The target is an ABM domain-containing protein from Rhodospirillales, and the sequence used here may be just one domain of it. The site is mostly helical, mixing hydrophobic and charged side chains, with an arginine-bearing strand alongside.

Target: MQTTTPTGTLAFTVTWEAKPGEVPALTEIVRRFLPLARQESGTQLLTVQQDAADPGKFLFYEIFDDEAAFAAHQEMPHFRELILEQALPRLLKRERTRYTPL

The binder is an antibody Fv, starting from: VH: EVQLVESGGGLVQPGGSLRLSCSASGFTFSDNTMHWVRQVPGKGLVWISFTFDFLDDTAYADSVRGRFIISRDNAKNTLYLEMNNLRGEDTAVYYCARITWASADWGQGTLVTVSS VL: DIQLTQSPDSLAVSLGERATINCKSSQSLYNEDVDDNFLNWYQQRPGQPPRLLIHWASRRASGVPDRFSGSGFGTDFTLTITSLQAEDVAIYYCQQFKGLKRTFGQGTKLEIK

The two are predicted to dock like this:
Amino acid sequence: MQTTTPTGTLAFTVTWEAKPGEVPALTEIVRRFLPLARQESGTQLLTVQQDAADPGKFLFYEIFDDEAAFAAHQEMPHFRELILEQALPRLLKRERTRYTPL
Amino acid sequence: EVQLVESGGGLVQPGGSLRLSCSASGFTFSDNTMHWVRQVPGKGLVWISFTFDFLDDTAYADSVRGRFIISRDNAKNTLYLEMNNLRGEDTAVYYCARITWASADWGQGTLVTVSS
Amino acid sequence: DIQLTQSPDSLAVSLGERATINCKSSQSLYNEDVDDNFLNWYQQRPGQPPRLLIHWASRRASGVPDRFSGSGFGTDFTLTITSLQAEDVAIYYCQQFKGLKRTFGQGTKLEIK
Repeated sequence: MQTTTPTGTLAFTVTWEAKPGEVPALTEIVRRFLPLARQESGTQLLTVQQDAADPGKFLFYEIFDDEAAFAAHQEMPHFRELILEQALPRLLKRERTRYTPL
Repeated sequence: EVQLVESGGGLVQPGGSLRLSCSASGFTFSDNTMHWVRQVPGKGLVWISFTFDFLDDTAYADSVRGRFIISRDNAKNTLYLEMNNLRGEDTAVYYCARITWASADWGQGTLVTVSS
Repeated sequence: DIQLTQSPDSLAVSLGERATINCKSSQSLYNEDVDDNFLNWYQQRPGQPPRLLIHWASRRASGVPDRFSGSGFGTDFTLTITSLQAEDVAIYYCQQFKGLKRTFGQGTKLEIK
């Protein structure tokens, strides 16, 4: 089977560090968010892992079709409600890093 | 159209209790964080409590913590505020509100007067 | 908690003139993912509930006249009312929605003079 690197594809990691006591709430937020985000037509991949030694550290790996798909993702009600309104105030640290898919 | 209607205000003696209700319509009540905000006559707006049912999350301003209890009944689309051990400084108009990334909606308010 | 401080506490402005109200936040209200600020402005006329004027620092709410505008970034925000009308006599509040608690500025009373 032959594959090629998609042109215009966006890849990101996002890391979270939870405030004390917020891991249960953040875990519930992620569990609700993931199926909604994965149904967006422009989402190719969205996975989330907790650090094996520290469940307060989350790693997201995300792939979107293009810039327009990523912009649309940030406009979704579930992104604004669950990530911006609910998750962000429960975090000590959040960092997004862009990557070039190979 | 979003509508929020508060009720249950009135005159109560210090140390007494009162329960406020807020009837909600025009949005999916169970999906939304709901707030109580109060305003002492002639003074500014002060946030006092929220509840978010999905996470079973509640919070209170320090001035009411331990005395006020926010709750909701999603089947009735109704938000509640149980106010106990009331003090003179709790005299205010109480508003329920939905303040989100998309909109801010307020009820008309209900007056609570705490007086000997 | 995020604290908001308005200035001035009150002002009097002649009909048809410009009023400027400032709001300062104890923490940045900016979010780079959406490139926007978590700040609202309200108008409250005597005996009425608050009315949303400006959402996201600069977006006029539905039905709000063009003479109302909001600006600012991070910790410093401004509500501007041009061509002041008699109906604009009210108390104006800024309010943040970055934190889960929806805190308010102390209010600014606007009068016609």

Numbering is sequential along each chain. Binder residues are marked VH or VL, and unmarked residues belong to the target. Every structure and binding verdict here comes from computation, and none from experiment. Each design is compared with the parent sequence, the best so far, which is kept unless stated otherwise.

At the start, VH CDR-H2 lies against Ala25, Glu28, Ile29 and Arg32, while VH Trp101 packs on Arg80 and Glu85. VL CDR-L1 covers Leu84 and reaches Arg94 and Arg96.

Design 1 combines VH Thr33 to Tyr with VL Arg102 to Lys, and predicted binding is about unchanged. VH Tyr33 packs on Gln86 where the threonine made a hydrogen bond, and VL Lys102 drops the salt bridge to Glu85. New packing by VL Val34 on Arg80 and VL Phe38 on Leu88 may compensate.

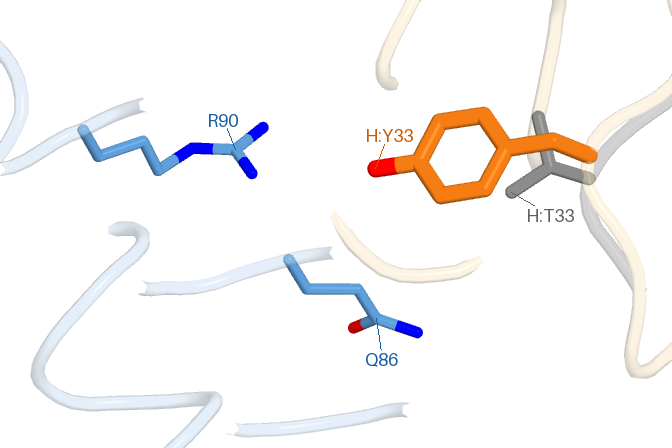
VH Thr33 to Tyr near Gln86 and Arg90, with the old side chain gray, the new one orange and target residues blue. Only one of the repeated predictions is pictured each time, with dashes for its possible hydrogen bonds; the text goes by what most predictions agree on, which may be fewer bonds.

Design 2, VH Trp101 to Phe with VL Arg102 to Ser, is predicted to bind far worse. No reliable pose emerges. Both original residues engaged Glu85, so shrinking the ring and removing the positive charge together may leave that helix poorly held.

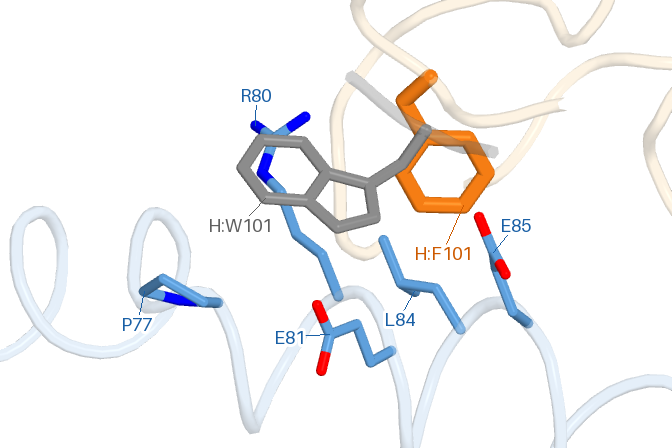
VH Trp101 to Phe near Arg80 and Glu85, laid onto the parent pose.

Design 3 carries VH Leu55 to Ser and VL Asp33 to Trp, and comes out far behind in the prediction. The model cannot place it with confidence. Serine offers little to Ala25 and Ile29, where the leucine packed, and tryptophan cannot replace the aspartate's salt bridges to Arg94 and Arg96. Either loss could be responsible.

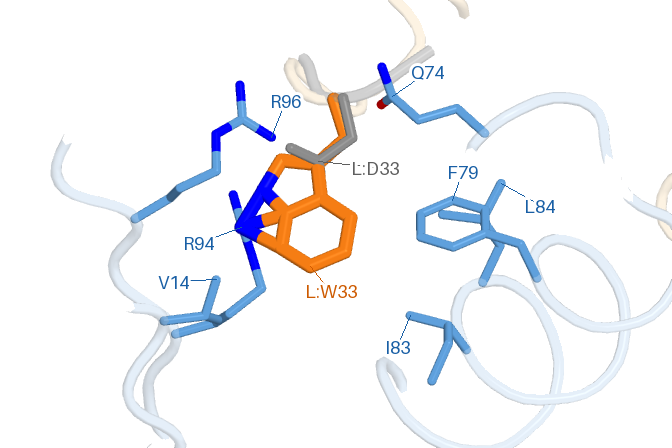
VL Asp33 to Trp near Gln74, Arg94 and Arg96.

In design 4, VH Phe54 to Tyr, VH Trp101 to Asp and VL Val34 to Tyr are together predicted to weaken binding. VH Asp101 gains a salt bridge to Arg80 but sits close to Glu85, where repulsion may offset it. VH Tyr54 keeps Arg32 and loses Glu28. VL Tyr34 extends its packing to Gln74 and Phe79, while neighboring VL Asp33 loses its backbone hydrogen bond to Gln74.

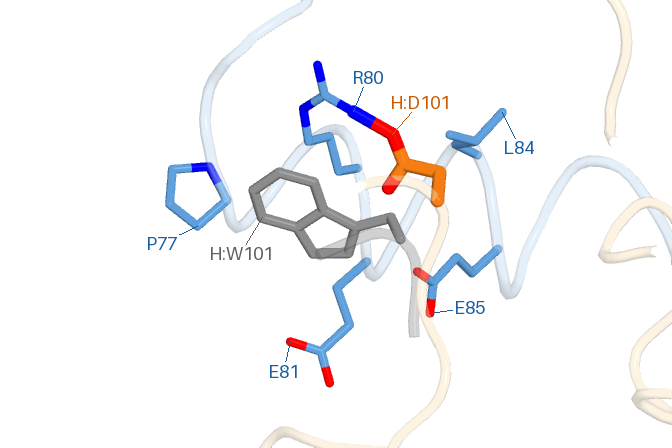
VH Trp101 to Asp near Arg80, Leu84 and Glu85.

Design 5 makes one mutation, VL Phe38 to Tyr, and predicted binding is stronger. The ring still packs on Leu84, and the added hydroxyl hydrogen-bonds to that residue's backbone, plausibly fixing the loop's position at no cost in packing. VH Asp31 and VH Asp53 also gain salt bridges to Arg32. This becomes the parent sequence.

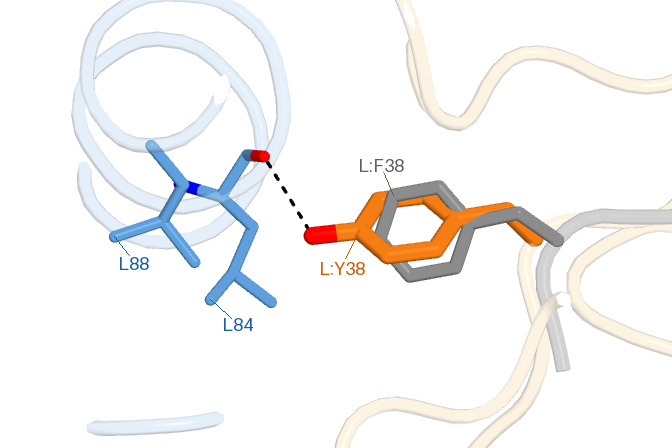
VL Phe38 to Tyr near Leu84 and Leu88.

With VH Phe54 to Leu and VH Trp101 to Tyr, design 6 comes out ahead in the prediction. In the parent, the tryptophan packs on Pro77, Arg80 and Glu81. Tyrosine keeps the latter two and adds a backbone hydrogen bond to Glu81. VH Leu54 retains only Glu28, giving up Ile29, Arg32 and Leu82. The new hydrogen bond may outweigh that loss, though the mutations are not separated. Both are carried forward.

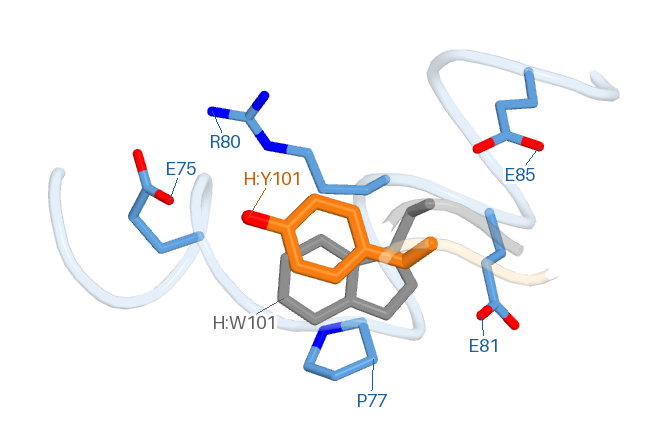
VH Trp101 to Tyr near Pro77, Arg80 and Glu81.

Design 7 reverts VL Tyr38 to Phe and is predicted to bind much worse. Packing on Leu84 survives, but the hydrogen bond goes and the pose shifts. VH Phe52 loses Ile29 and VH Tyr101 loses its bond to Glu81, suggesting that the hydroxyl helps position this parent's whole Fv.

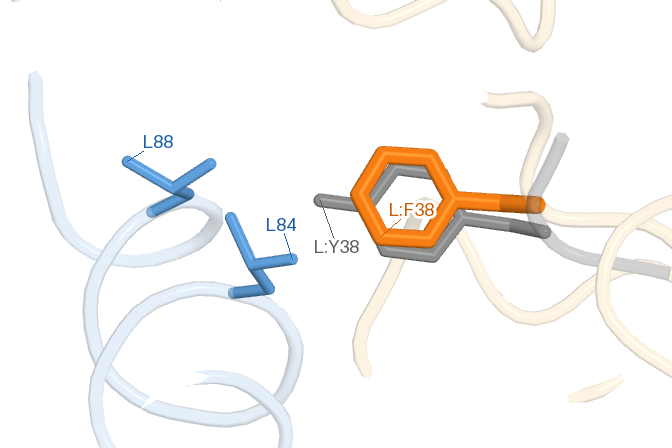
VL Tyr38 to Phe beside Leu84 and Leu88.

For design 8, with VH Phe52 to Ile, VH Tyr101 to Glu and VL Gly99 to Ala, predicted binding is far weaker. Its placement is uncertain. The mutations remove one ring from Ile29, Leu82 and Gln86 and replace another with an acid beside Glu81, both plausible costs. The glycine only grazed Pro89.

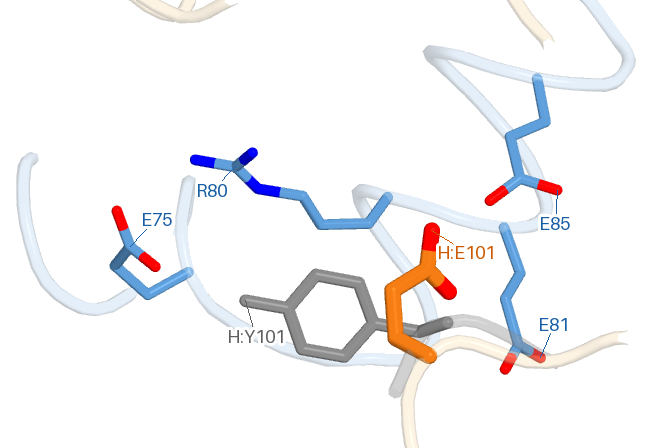
VH Tyr101 to Glu near Arg80, Glu81 and Glu85, laid onto the parent pose.

Design 9 combines VH Leu54 to Phe, VH Tyr101 to Trp and VH Ala102 to Asp, and comes out behind in the prediction. VH Phe54 regains its broad packing, but VH Trp101 rests on Pro77 and Arg80 without the bond to Glu81. This fits a preference for tyrosine, although VH Asp102, which makes no lasting contact, could also contribute.

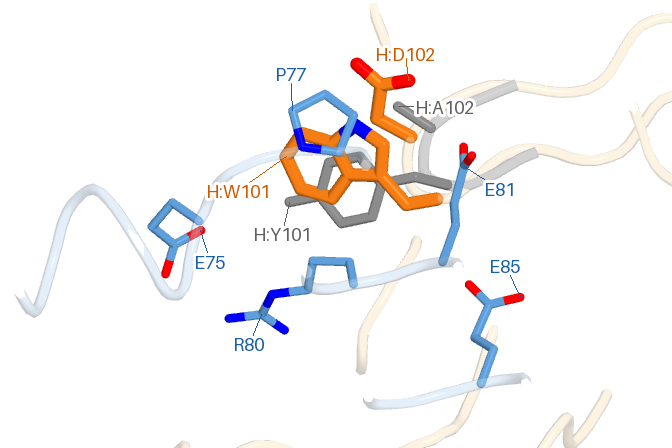
VH Tyr101 to Trp and VH Ala102 to Asp near Pro77, Arg80 and Glu81.

In design 10, VH Leu55 to Ile is predicted to weaken binding sharply. The leucine only brushed Pro24, whereas isoleucine packs on Glu28 and Ile29. However, VH Phe52 loses Ile29 and VH Tyr101 loses its bond to Glu81, so the local gain may come at the expense of better contacts.

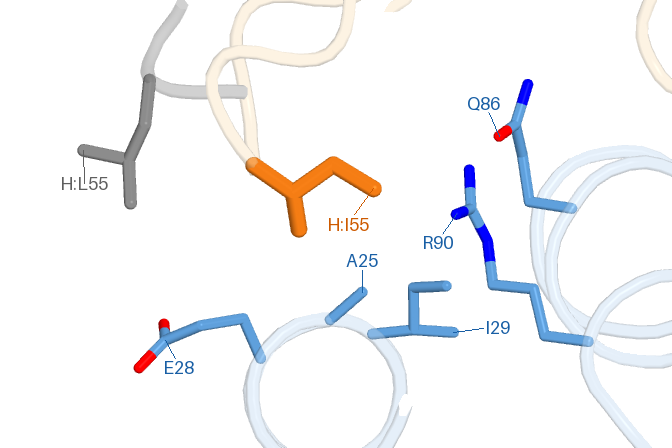
VH Leu55 to Ile near Glu28 and Ile29, with the parent laid onto the new pose.

Design 11, VL Phe97 to Trp, is predicted to bind far worse. The phenylalanine packed on Glu85, and with tryptophan no dependable pose is found. The larger ring may simply not fit against this helix.

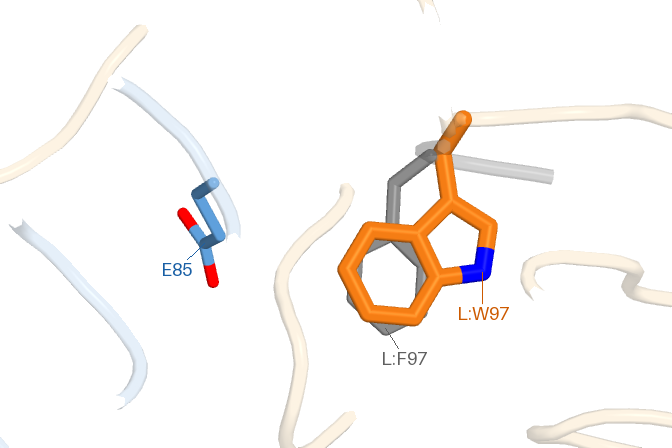
VL Phe97 to Trp beside Glu85.

Design 12 brings together VH Asp53 to Glu, VH Leu54 to Asn and VL Tyr38 to Ser, and falls far behind in the prediction. Its pose is unresolved. Serine lacks the ring that covered Leu84 and is probably too short to keep the hydrogen bond. The VH mutations alter lighter contacts with Arg32 and Glu28, and their share is unknown.

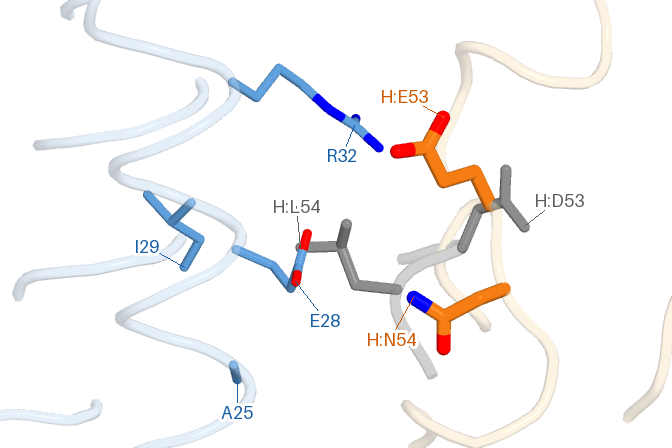
VH Asp53 to Glu and VH Leu54 to Asn near Glu28 and Arg32, laid onto the parent pose.

Design 13, with VH Asp53 to Asn, VH Leu54 to Phe and VH Thr58 to Ser, is predicted to bind better. None of the new side chains holds a steady target contact. Instead, VH Leu55 takes over packing on Glu28, and VH Asp57 is no longer close to the like-charged Glu22. The benefit may come from how the loop sits, and no single mutation can be credited. This becomes the parent sequence.

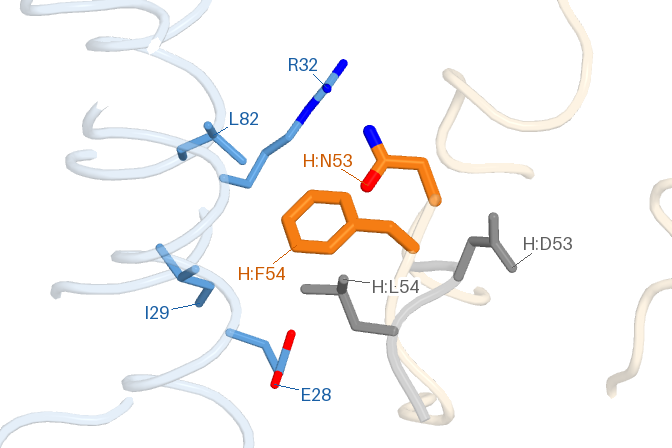
VH Leu54 to Phe and VH Asp53 to Asn near Glu28 and Arg32, with the parent laid onto the new pose.

Design 14 pairs VH Ala102 to Asn with VL Tyr38 to Phe, and comes out level in the prediction. The bond to Leu84 disappears, and VH Phe52 trades Ile29 and Leu82 for Arg90. VH Asn102 makes no steady contact, so the contacts do not explain why losing the hydroxyl is tolerated here.

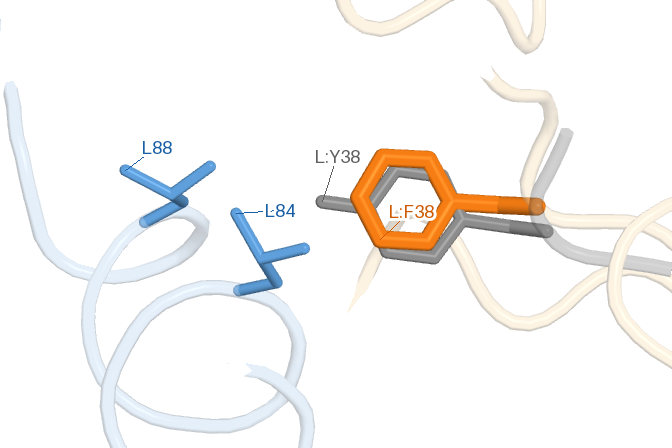
VL Tyr38 to Phe near Leu84 and Leu88.

In design 15, VH Leu55 to Ile and VL Gly99 to Asp leave predicted binding much the same. Isoleucine keeps Glu28 and adds Ala25, while the aspartate gives up the glycine's faint contact with Pro89. Unlike in design 10, VH Phe52 and VH Tyr101 keep their contacts, which may explain the milder result.

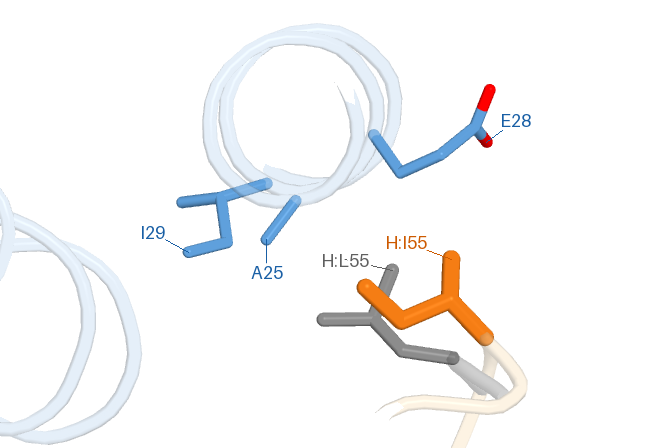
VH Leu55 to Ile near Ala25, Glu28 and Ile29.

Design 16 changes VH Phe54 to Asp, and predicted binding is much weaker. Neither residue contacts the target steadily, yet the pose shifts and VH Leu55 loses Glu28. The ring may support the loop's shape, or another acid may be unwelcome on a loop facing Glu28.

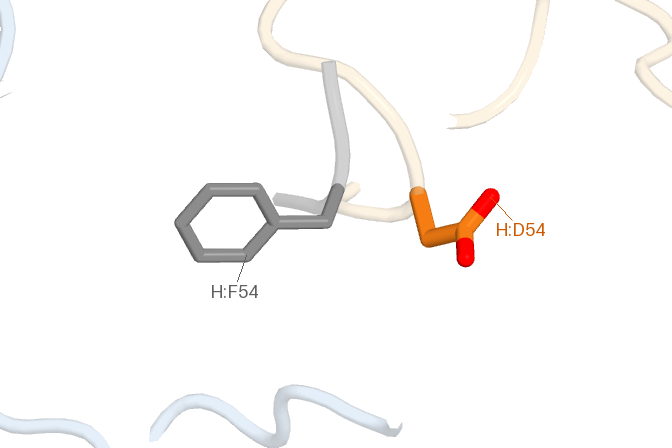
VH Phe54 to Asp, with the parent laid onto the new pose and no target residue close enough to draw.

Design 17, with VH Phe52 to Thr, VH Asp57 to Tyr and VL Leu100 to Tyr, is predicted to bind far worse. It yields no trustworthy pose. Threonine is unlikely to span Ile29, Leu82 and Gln86 as the ring did. The tyrosines may also crowd Arg90, which the aspartate grazed and the leucine packed against along with Pro89.

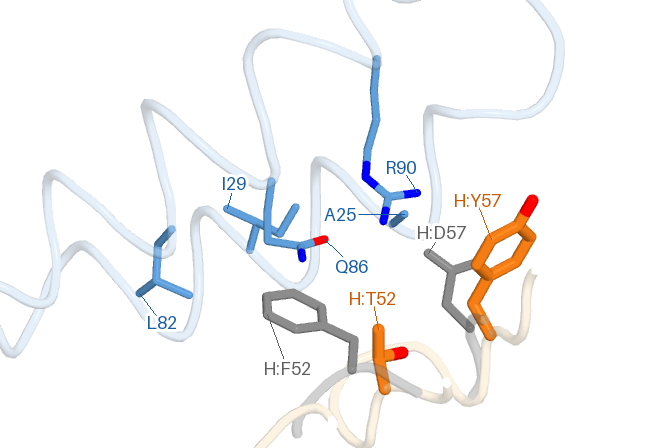
VH Phe52 to Thr and VH Asp57 to Tyr near Ile29, Leu82 and Arg90, laid onto the parent pose.

Design 18 combines VH Leu55 to Ile with VL Tyr38 to Phe, and comes out behind in the prediction. Isoleucine again adds Ala25, but the bond to Leu84 is gone and VH Phe52 loses Leu82. Comparison with design 15 points toward the missing hydroxyl, though design 14 shows that its value depends on context.

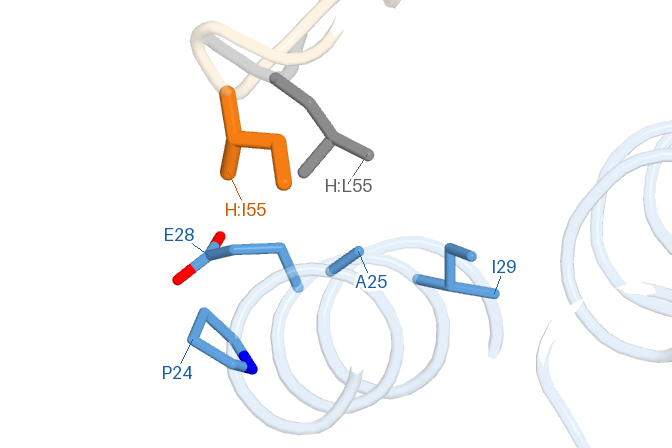
VH Leu55 to Ile near Pro24, Ala25, Glu28 and Ile29.

The best overall is design 13, which has a confidently modelled interface and is predicted to bind far better than the start. Its net changes are VH Asp53 to Asn, VH Thr58 to Ser, VH Trp101 to Tyr and VL Phe38 to Tyr.

Its sequence: VH: EVQLVESGGGLVQPGGSLRLSCSASGFTFSDNTMHWVRQVPGKGLVWISFTFNFLDDSAYADSVRGRFIISRDNAKNTLYLEMNNLRGEDTAVYYCARITYASADWGQGTLVTVSS VL: DIQLTQSPDSLAVSLGERATINCKSSQSLYNEDVDDNYLNWYQQRPGQPPRLLIHWASRRASGVPDRFSGSGFGTDFTLTITSLQAEDVAIYYCQQFKGLKRTFGQGTKLEIK

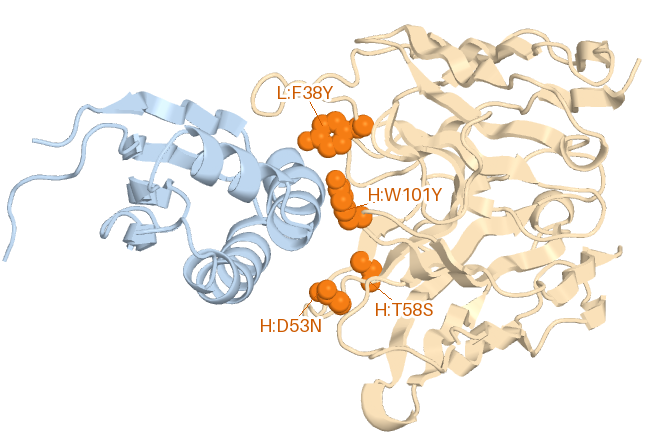
The whole complex, target pale blue and binder pale orange, with side chains that differ from the start as orange spheres.

The predictions favor aromatic packing along the target's Arg80 to Gln86 stretch, secured by backbone hydrogen bonds. That means tyrosine at VL 38 for Leu84, tyrosine at VH 101 for Arg80 and Glu81, phenylalanine at VL 97 for Glu85, and phenylalanine at VH 52 for Ile29, Leu82 and Gln86. In CDR-H2, they favor a hydrophobic residue at VH 54, even without direct contact, and leucine at VH 55 against Glu28.

Around this core, VL Val34 and VL Trp56 pack on Arg80 and Leu84, and VL Leu100 covers Pro89 and Arg90. Salt bridges join VL Asp33 to Arg94, VL Asp36 to Arg80 and VL Arg59 to Glu75, though none is tested alone.

The predictions argue against tryptophan at VL 97, aspartate at VH 54 and extra packing that displaces existing contacts. On the weaker evidence of combined mutations, they also disfavor acids at VH 101 and smaller side chains at VH 52 or VL 38.